# Side-chain changes in a minibinder against a DUF6314 domain-containing protein

Target, a DUF6314 domain-containing protein from Alphaproteobacteria: MGLLRGASRWRRPDHLRRPMGQCHLRRAGAVMRLDDLRGRWSVERVIEDHRADLTGRFEGEAIWSPDANGLVQTEVGVLHYGSASPMQATRRYLWRAQGEGIAVFFDDARPFHIVPAPGQEALHDCPPDTYRVRYAFTGLDAFTTVWHVTGPRKHMTLTTRFTCKPA

Starting design, a 77-residue minibinder: MRKPTLDLFPGARIYPLSVPSSPATRRLIELFYAIYGDGNTDPALRAEFDRLIRENRDDPEFRDMATAFGFAEELRP

Co-folded model of the target and the binder:
Amino acid sequence: MGLLRGASRWRRPDHLRRPMGQCHLRRAGAVMRLDDLRGRWSVERVIEDHRADLTGRFEGEAIWSPDANGLVQTEVGVLHYGSASPMQATRRYLWRAQGEGIAVFFDDARPFHIVPAPGQEALHDCPPDTYRVRYAFTGLDAFTTVWHVTGPRKHMTLTTRFTCKPA
Amino acid sequence: MRKPTLDLFPGARIYPLSVPSSPATRRLIELFYAIYGDGNTDPALRAEFDRLIRENRDDPEFRDMATAFGFAEELRP
């Protein structure tokens, strides 16, 4: 019955539980630290497809959860793209502390980008396309990314707001 | 040979939530994953894919779904 877990080992001081994961950011404009991301985030993204002259919207959730070497970002939600039927969209990236900064990798561990200081831009060059990103912290519990994508077949702006979800 | 992108953004994947309303849109998705996901090089699948684009580019559901999968240029007349 329910006695197994909660009743037998109620709140042991020596239990090696991770600290309660609640996303929180330092003051606006502060450098992002990896541990600030740990937890669940609501995700709202607007996709401006300048080449196709249409707008997409994504609504979902991202979770930064611990792994052996840092955090794993897993994102899942619903994409609405022009008149297309709704689609599920997913992302998965590996996040690693690198000195005082943060490096982001694809799920197969290939490099993606280094998180820039607020107001600065990072570049991911994946020929023939170029991906540029800025991060902005909008409060203790929210941040925004803006990606600009350019290439022979792509011209897009993706604006994403991440908002911390209550624990 | 021109390769469309497999997604709108690197590391992202897109899946239908439900069966699309048109048979052509459903077939587009099947052919997309057969050709670009599984690497199937059967020329008959390529011919069917090219025909599907030609025949359905004026359907807004089909057009915007194909655009989301990276085929905006192929949809132009």

The site lies largely on the target's β-strands. In the starting design, the binder's short strand pairs with one of them, Arg13 and Tyr15 making backbone hydrogen bonds to target Thr90 and Gln88. In the preceding loop, binder Phe9 sits in a mostly aromatic pocket formed by target Arg91, Phe112, Tyr131, Trp147, Val149 and Leu158, with binder Pro10 alongside. The binder's helix 3 rests near target residues Tyr81 to Met87, and helix 4 forms salt bridges with target Arg51 and Arg153.

Nothing here was measured: all structures and effects on binding are computational predictions. Each mutant is built from, and compared with, the best design so far, called the incumbent.

## The amino-terminal segment and helix 3

The Thr5→Ile, Thr67→Ile mutant looks, in prediction, like neither a better nor a worse binder than the starting design. Thr5, in the amino-terminal loop, only grazes target Lys154, and Thr67, in helix 3, only grazes target Asp49, Ala52, Leu54 and Tyr81. Neither isoleucine finds a lasting partner, so the added hydrophobic surface apparently goes unused. The starting design remains the incumbent.

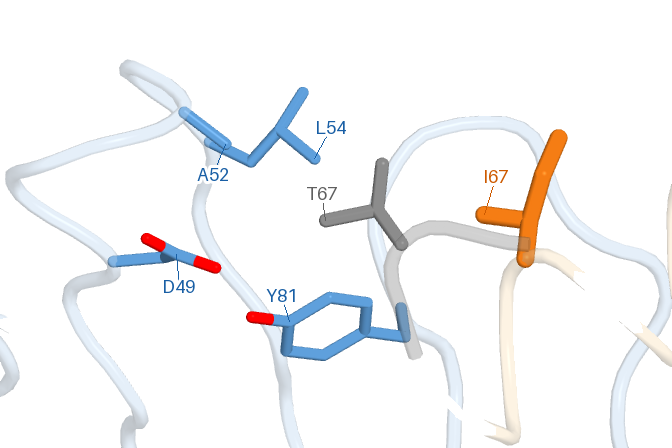
Thr67→Ile near target Asp49, Ala52, Leu54 and Tyr81, with the old side chain gray, the new one orange and target residues blue. Only one of the repeated predictions is pictured each time, with dashes for its possible hydrogen bonds; the text counts only contacts that most of the models share.

With Ile14→Val in place, predicted binding falls. Ile14 lies in the binder's strand against target Met87. Valine is also β-branched and suits a strand, but is one carbon shorter. The mutant cannot be placed reliably on the target, so there are no new contacts to explain the loss, and it is set aside.

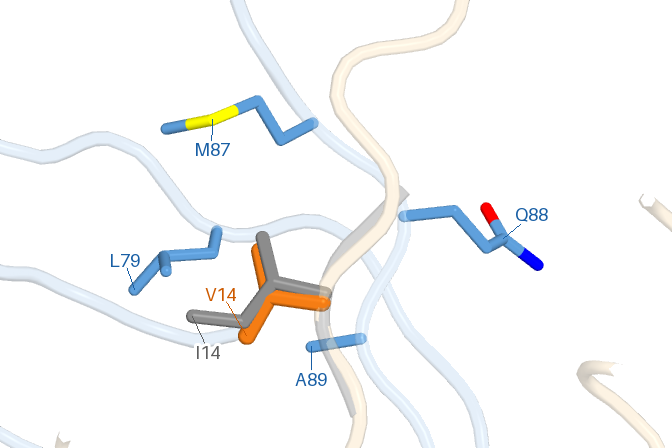
Ile14→Val beside target Leu79, Met87, Gln88 and Ala89.

## Helices 1 and 3 and the adjoining strand

The Tyr33→Ile mutant, set against the incumbent, is predicted to be a stronger binder of the target. Tyr33, in helix 1, has no persistent contact, whereas isoleucine nestles against target Arg40, Glu61 and Ile63. The binder shifts, bringing its Ile29 onto target Val76 and its Phe32 onto target Ile63 and Thr74. It gives up a contact with target Arg91 and hydrogen bonds to target Ser85 and Pro86. A compact, nonpolar side chain probably lets helix 1 settle on the sheet, where even the charged residues offer aliphatic stems for packing. This mutant becomes the incumbent.

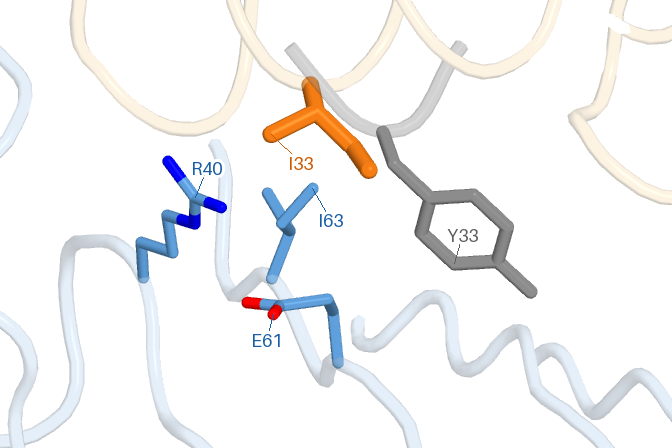
Tyr33→Ile with target Arg40, Glu61 and Ile63, the old binder superimposed on the new pose.

The Ala68→Val mutant's predicted affinity for the target decreases sharply. In the incumbent, Ala68 of helix 3 lies against target Thr90, while the mutant yields no dependable binding arrangement. Valine branches right beside the backbone, which is unfavorable in a helix and may be hard to accommodate at this contact. Alanine stays.

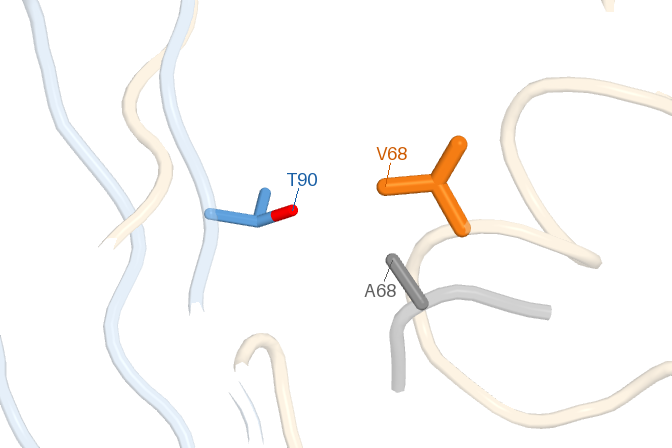
Ala68→Val beside target Thr90, the mutant superimposed on the earlier design's pose.

Carrying Ile14→Val and Phe69→Leu, the binder is expected to attach to the target more firmly. Val14 keeps the contacts that isoleucine makes with target Leu79 and Met87. In helix 3, Phe69 presses on target Thr74 and Val76, whereas leucine only brushes these and Arg92. Elsewhere, binder Ala12 regains target Arg91, and binder Gly37 forms a backbone hydrogen bond with target Gly21. The smaller side chains may allow a closer overall fit, but neither mutation can be credited separately: Ile14→Val was unfavorable alone, though in the design that still had Tyr33. Both are carried forward.

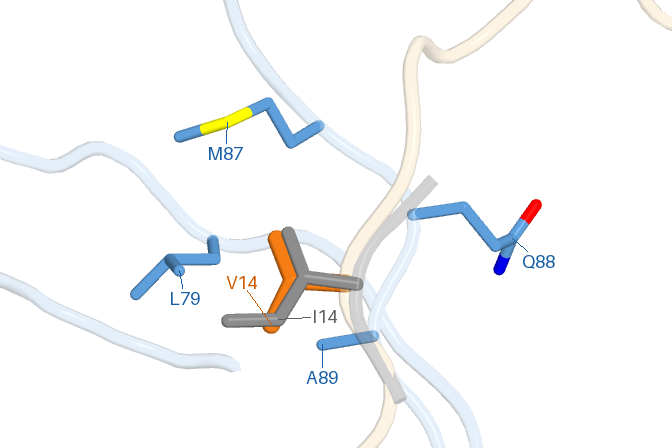
Ile14→Val, from the double mutant, with target Leu79, Met87, Gln88 and Ala89.

The Gly37→Val mutant looks like a far worse binder than the incumbent in the prediction. Gly37, in helix 1, makes the backbone hydrogen bond to target Gly21. Valine instead contacts target Ile63, and binder Ile29, Phe32 and Ile33 lose their respective contacts with target Val76, Thr74 and Glu61. The added bulk seems to unseat the helix, costing more than it contributes. Glycine is retained.

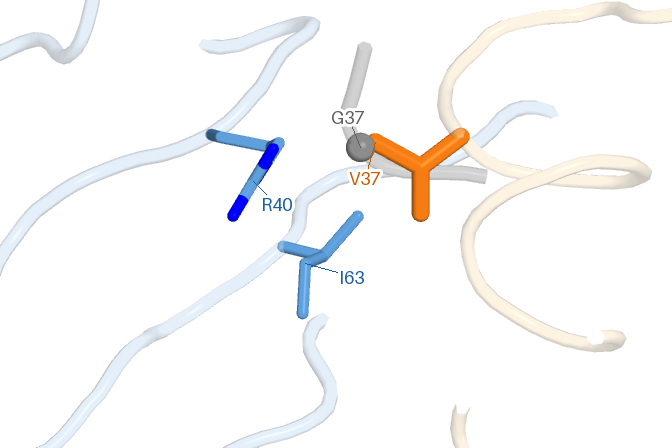
Gly37→Val near target Arg40 and Ile63.

With Met65→Val in place, computed binding falls steeply. From helix 3, the long, flexible methionine reaches target Val76, Gln88 and Thr90. Valine makes only glancing contact with Gln88, and the bond between binder Gly37 and target Gly21 also disappears. A short, branched side chain probably cannot span the gap to the sheet. The incumbent stands.

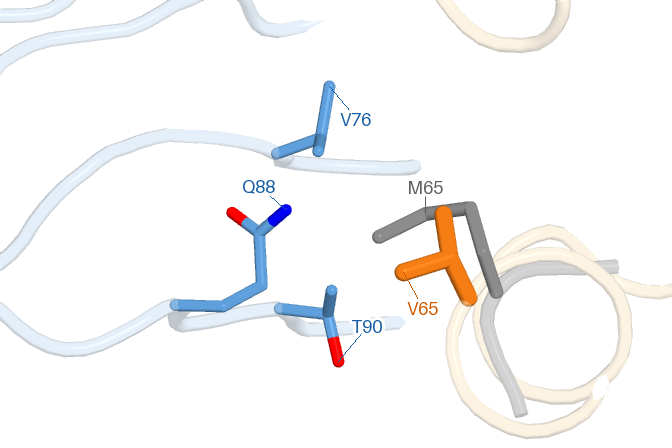
Met65→Val facing target Val76, Gln88 and Thr90.

The Ala68→Glu mutant, set against the incumbent, is predicted to be an equivalent binder. Glutamate preserves alanine's contact with target Thr90 and adds a hydrogen bond to it, perhaps offset by the cost of shielding a charge from water. Since this larger residue is tolerated, valine's earlier loss more likely reflects branching than size, although the two were tested in different incumbents. Ala68 is kept.

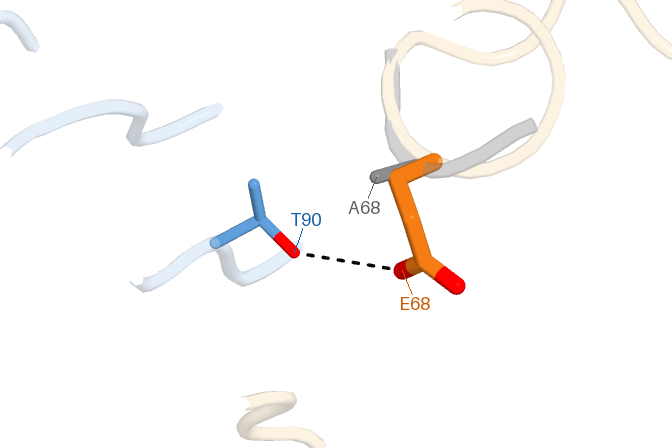
Ala68→Glu beside target Thr90.

## The loop after the strand and the helical face

The Ser18→Pro mutant's predicted affinity for the target increases greatly. Ser18, in the loop following the binder's strand, holds no consistent contact, while the proline ring rests on target Val78 and Pro86. Binder Leu17 trades its packing against target Gln88 for a backbone hydrogen bond with it, and binder Pro20 now lies against Gln88. Contacts from binder Ala12 to target Arg91 and from binder Ile33 to target Glu61 are lost. Proline plausibly both covers a nonpolar patch and holds the loop in a shape that extends the strand pairing. This mutant is the new incumbent.

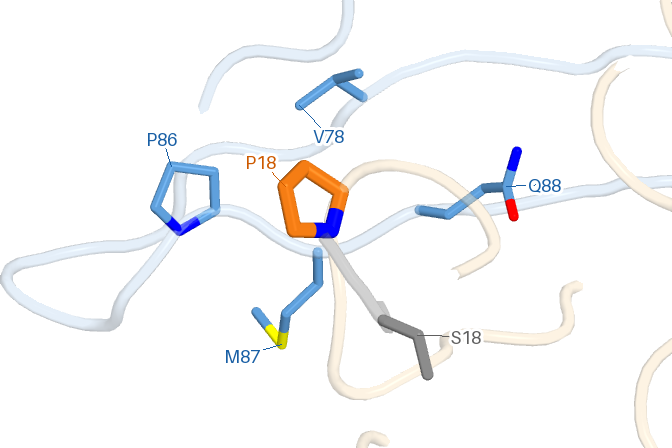
Ser18→Pro with target Val78, Pro86, Met87 and Gln88, the old binder superimposed on the new pose.

Carrying Phe32→Leu and Leu69→Asn, the binder is expected to attach much less firmly. In the incumbent, Phe32 covers target Ile63 and Thr74, and Leu69 lightly touches target Thr74, Val76 and Arg92. No trustworthy complex emerges for the mutant. Removing an aromatic ring and introducing a polar amide could each weaken this hydrophobic face, or the binder's own fold, and their effects cannot be separated. Neither is adopted.

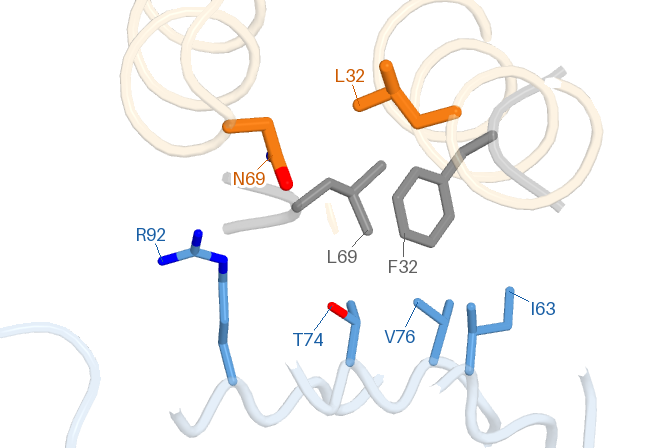
Phe32→Leu and Leu69→Asn with target Ile63, Thr74, Val76 and Arg92, the mutant superimposed on the earlier design's pose.

## The loops and helix 2

The Asp7→Tyr mutant is predicted to be a worse binder than the incumbent. Asp7, in the amino-terminal loop, sits just within reach of target Lys154, and tyrosine finds no regular partner. Binder Tyr15 and Ala68 gain contact with target Thr90, but Pro18 leaves target Val78. Losing a negative charge near the lysine may contribute, though so faint a contact is weak evidence. Aspartate stays.

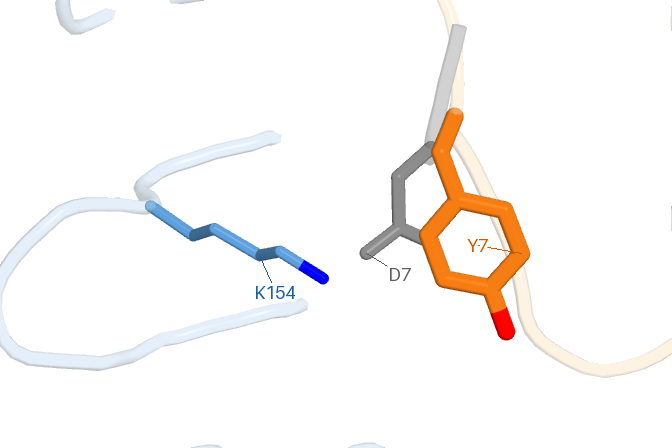
Asp7→Tyr near target Lys154.

With Pro18→Val and Asn40→Asp in place, predicted binding drops sharply. Binder position 40, in a loop, stays clear of the target with either side chain. Val18 loses proline's hold on target Val78 and Pro86, and target Gln88 loses its packing with binder Tyr15 and Pro20 and its backbone bond with Leu17. New contacts from binder Phe9, Ala12 and Leu17 to target Val149, Arg91 and Val78, respectively, evidently do not compensate. The pair is discarded.

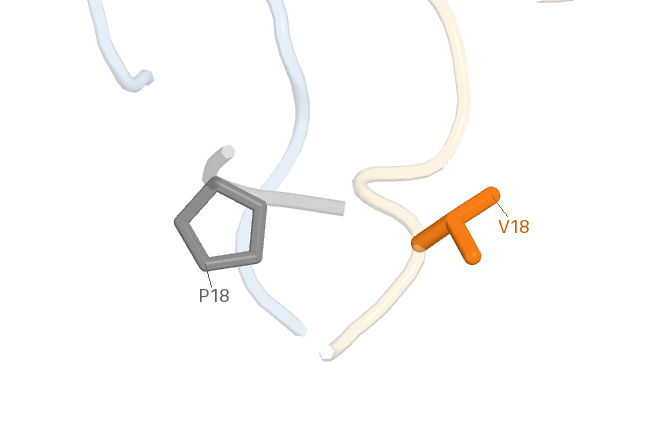
Pro18→Val in the double mutant, with the old binder superimposed on the new pose and no target residue close enough to draw.

The Pro18→Val single mutant, set against the incumbent, is a far weaker binder in the model. Valine again fails to engage the target, and the same interactions with target Gln88 vanish, despite gains that include a salt bridge from binder Arg13 to target Asp107. This mutation alone is therefore enough for a large loss. Since neither polar serine nor nonpolar valine matches proline, its ring and backbone constraint probably matter more than hydrophobicity alone. Pro18 is retained.

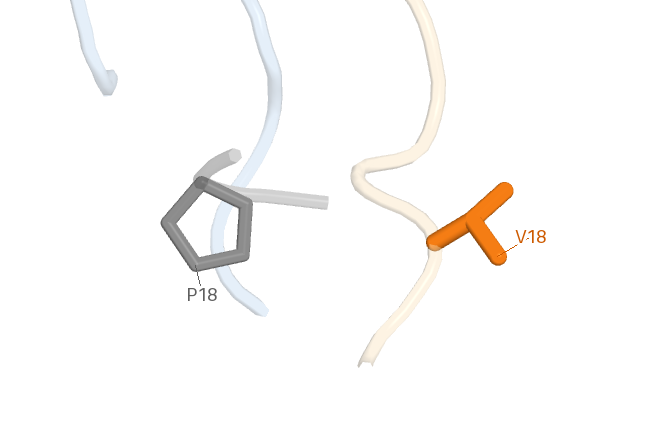
Pro18→Val alone, with the old binder superimposed on the new pose and no target residue near enough to show.

The Pro43→Ser mutant's computed affinity for the target decreases. Neither residue at this position in helix 2 makes sustained contact with the target, and binder Ala12 and Arg13 actually gain interactions with target Arg91 and Asp107. The contacts do not explain the result, though proline may help organize the helix. The incumbent is unchanged.

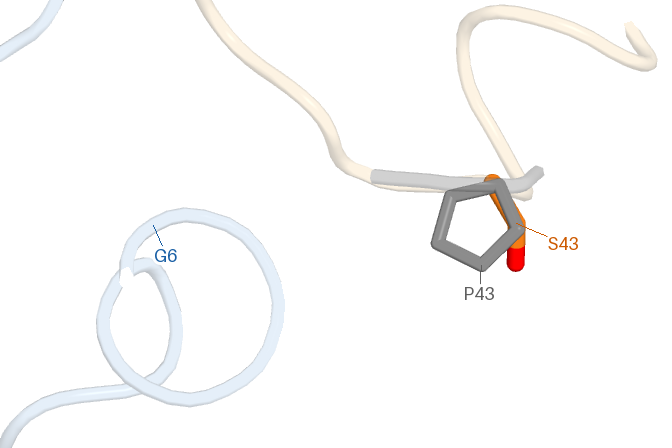
Pro43→Ser near target Gly6.

Carrying Gly11→Trp, the binder is predicted to attach less firmly. Gly11, in the loop before the strand, skims target Thr90 to Tyr93 and Phe106. Tryptophan lodges against target Tyr93, Phe106, Phe112 and Tyr131, and the binder shifts, its Pro16 and Val19 reaching target Met87. However, binder Pro10 loses target Phe106 and its hydrogen bond to Tyr93, and Arg13 loses its backbone bond with target Thr90. The large ring appears to compete for a pocket that is already well occupied. Glycine is kept.

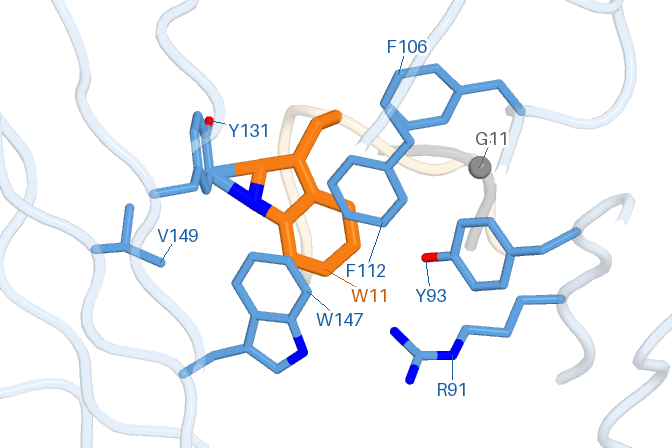
Gly11→Trp among target Arg91, Tyr93, Phe106, Phe112, Tyr131, Trp147 and Val149, the old binder superimposed on the new pose.

## The complete interface

The best design overall carries Ile14→Val, Ser18→Pro, Tyr33→Ile and Phe69→Leu. It is predicted to bind far better than the starting design, and its interface is modelled with confidence.

Final design: MRKPTLDLFPGARVYPLPVPSSPATRRLIELFIAIYGDGNTDPALRAEFDRLIRENRDDPEFRDMATALGFAEELRP

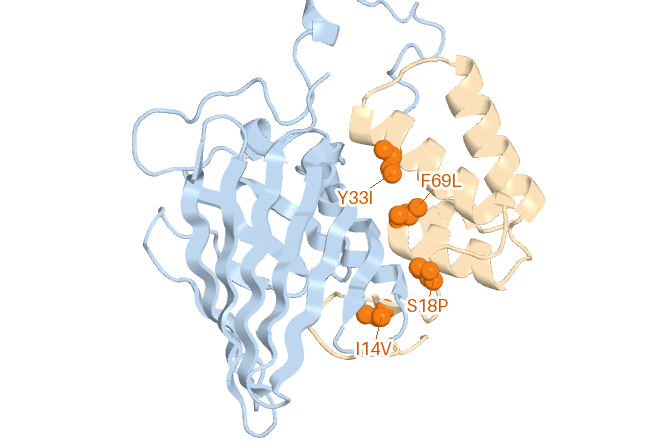
The final complex, with the target pale blue, the binder pale orange and side chains that differ from the start shown as orange spheres.

The predictions favor a binder that pairs with the target's strand and covers the nonpolar surfaces around it. Binder Arg13, Tyr15 and Leu17 supply backbone hydrogen bonds to target Thr90 and Gln88, with Val14 against target Leu79 and Met87. Before the strand, Phe9 and Pro10, neither of which was varied, fill the aromatic pocket. After it, proline is favored at position 18, over target Val78 and Pro86.

On helix 1, the predictions favor a compact aliphatic residue at position 33, against target Arg40 and Ile63, supported by Ile29 on target Val76 and Phe32 on target Ile63 and Thr74. On helix 3, they favor a long side chain at 65 to reach target Thr90, and accept alanine or glutamate at 68.

They disfavor bulky replacements for binder Gly11 and Gly37, valine at 18, 65 or 68, tyrosine at 7, serine at 43, and leucine at 32 combined with asparagine at 69. Above all, they argue against gaining a local contact at the expense of the strand pairing or the seating of helix 1.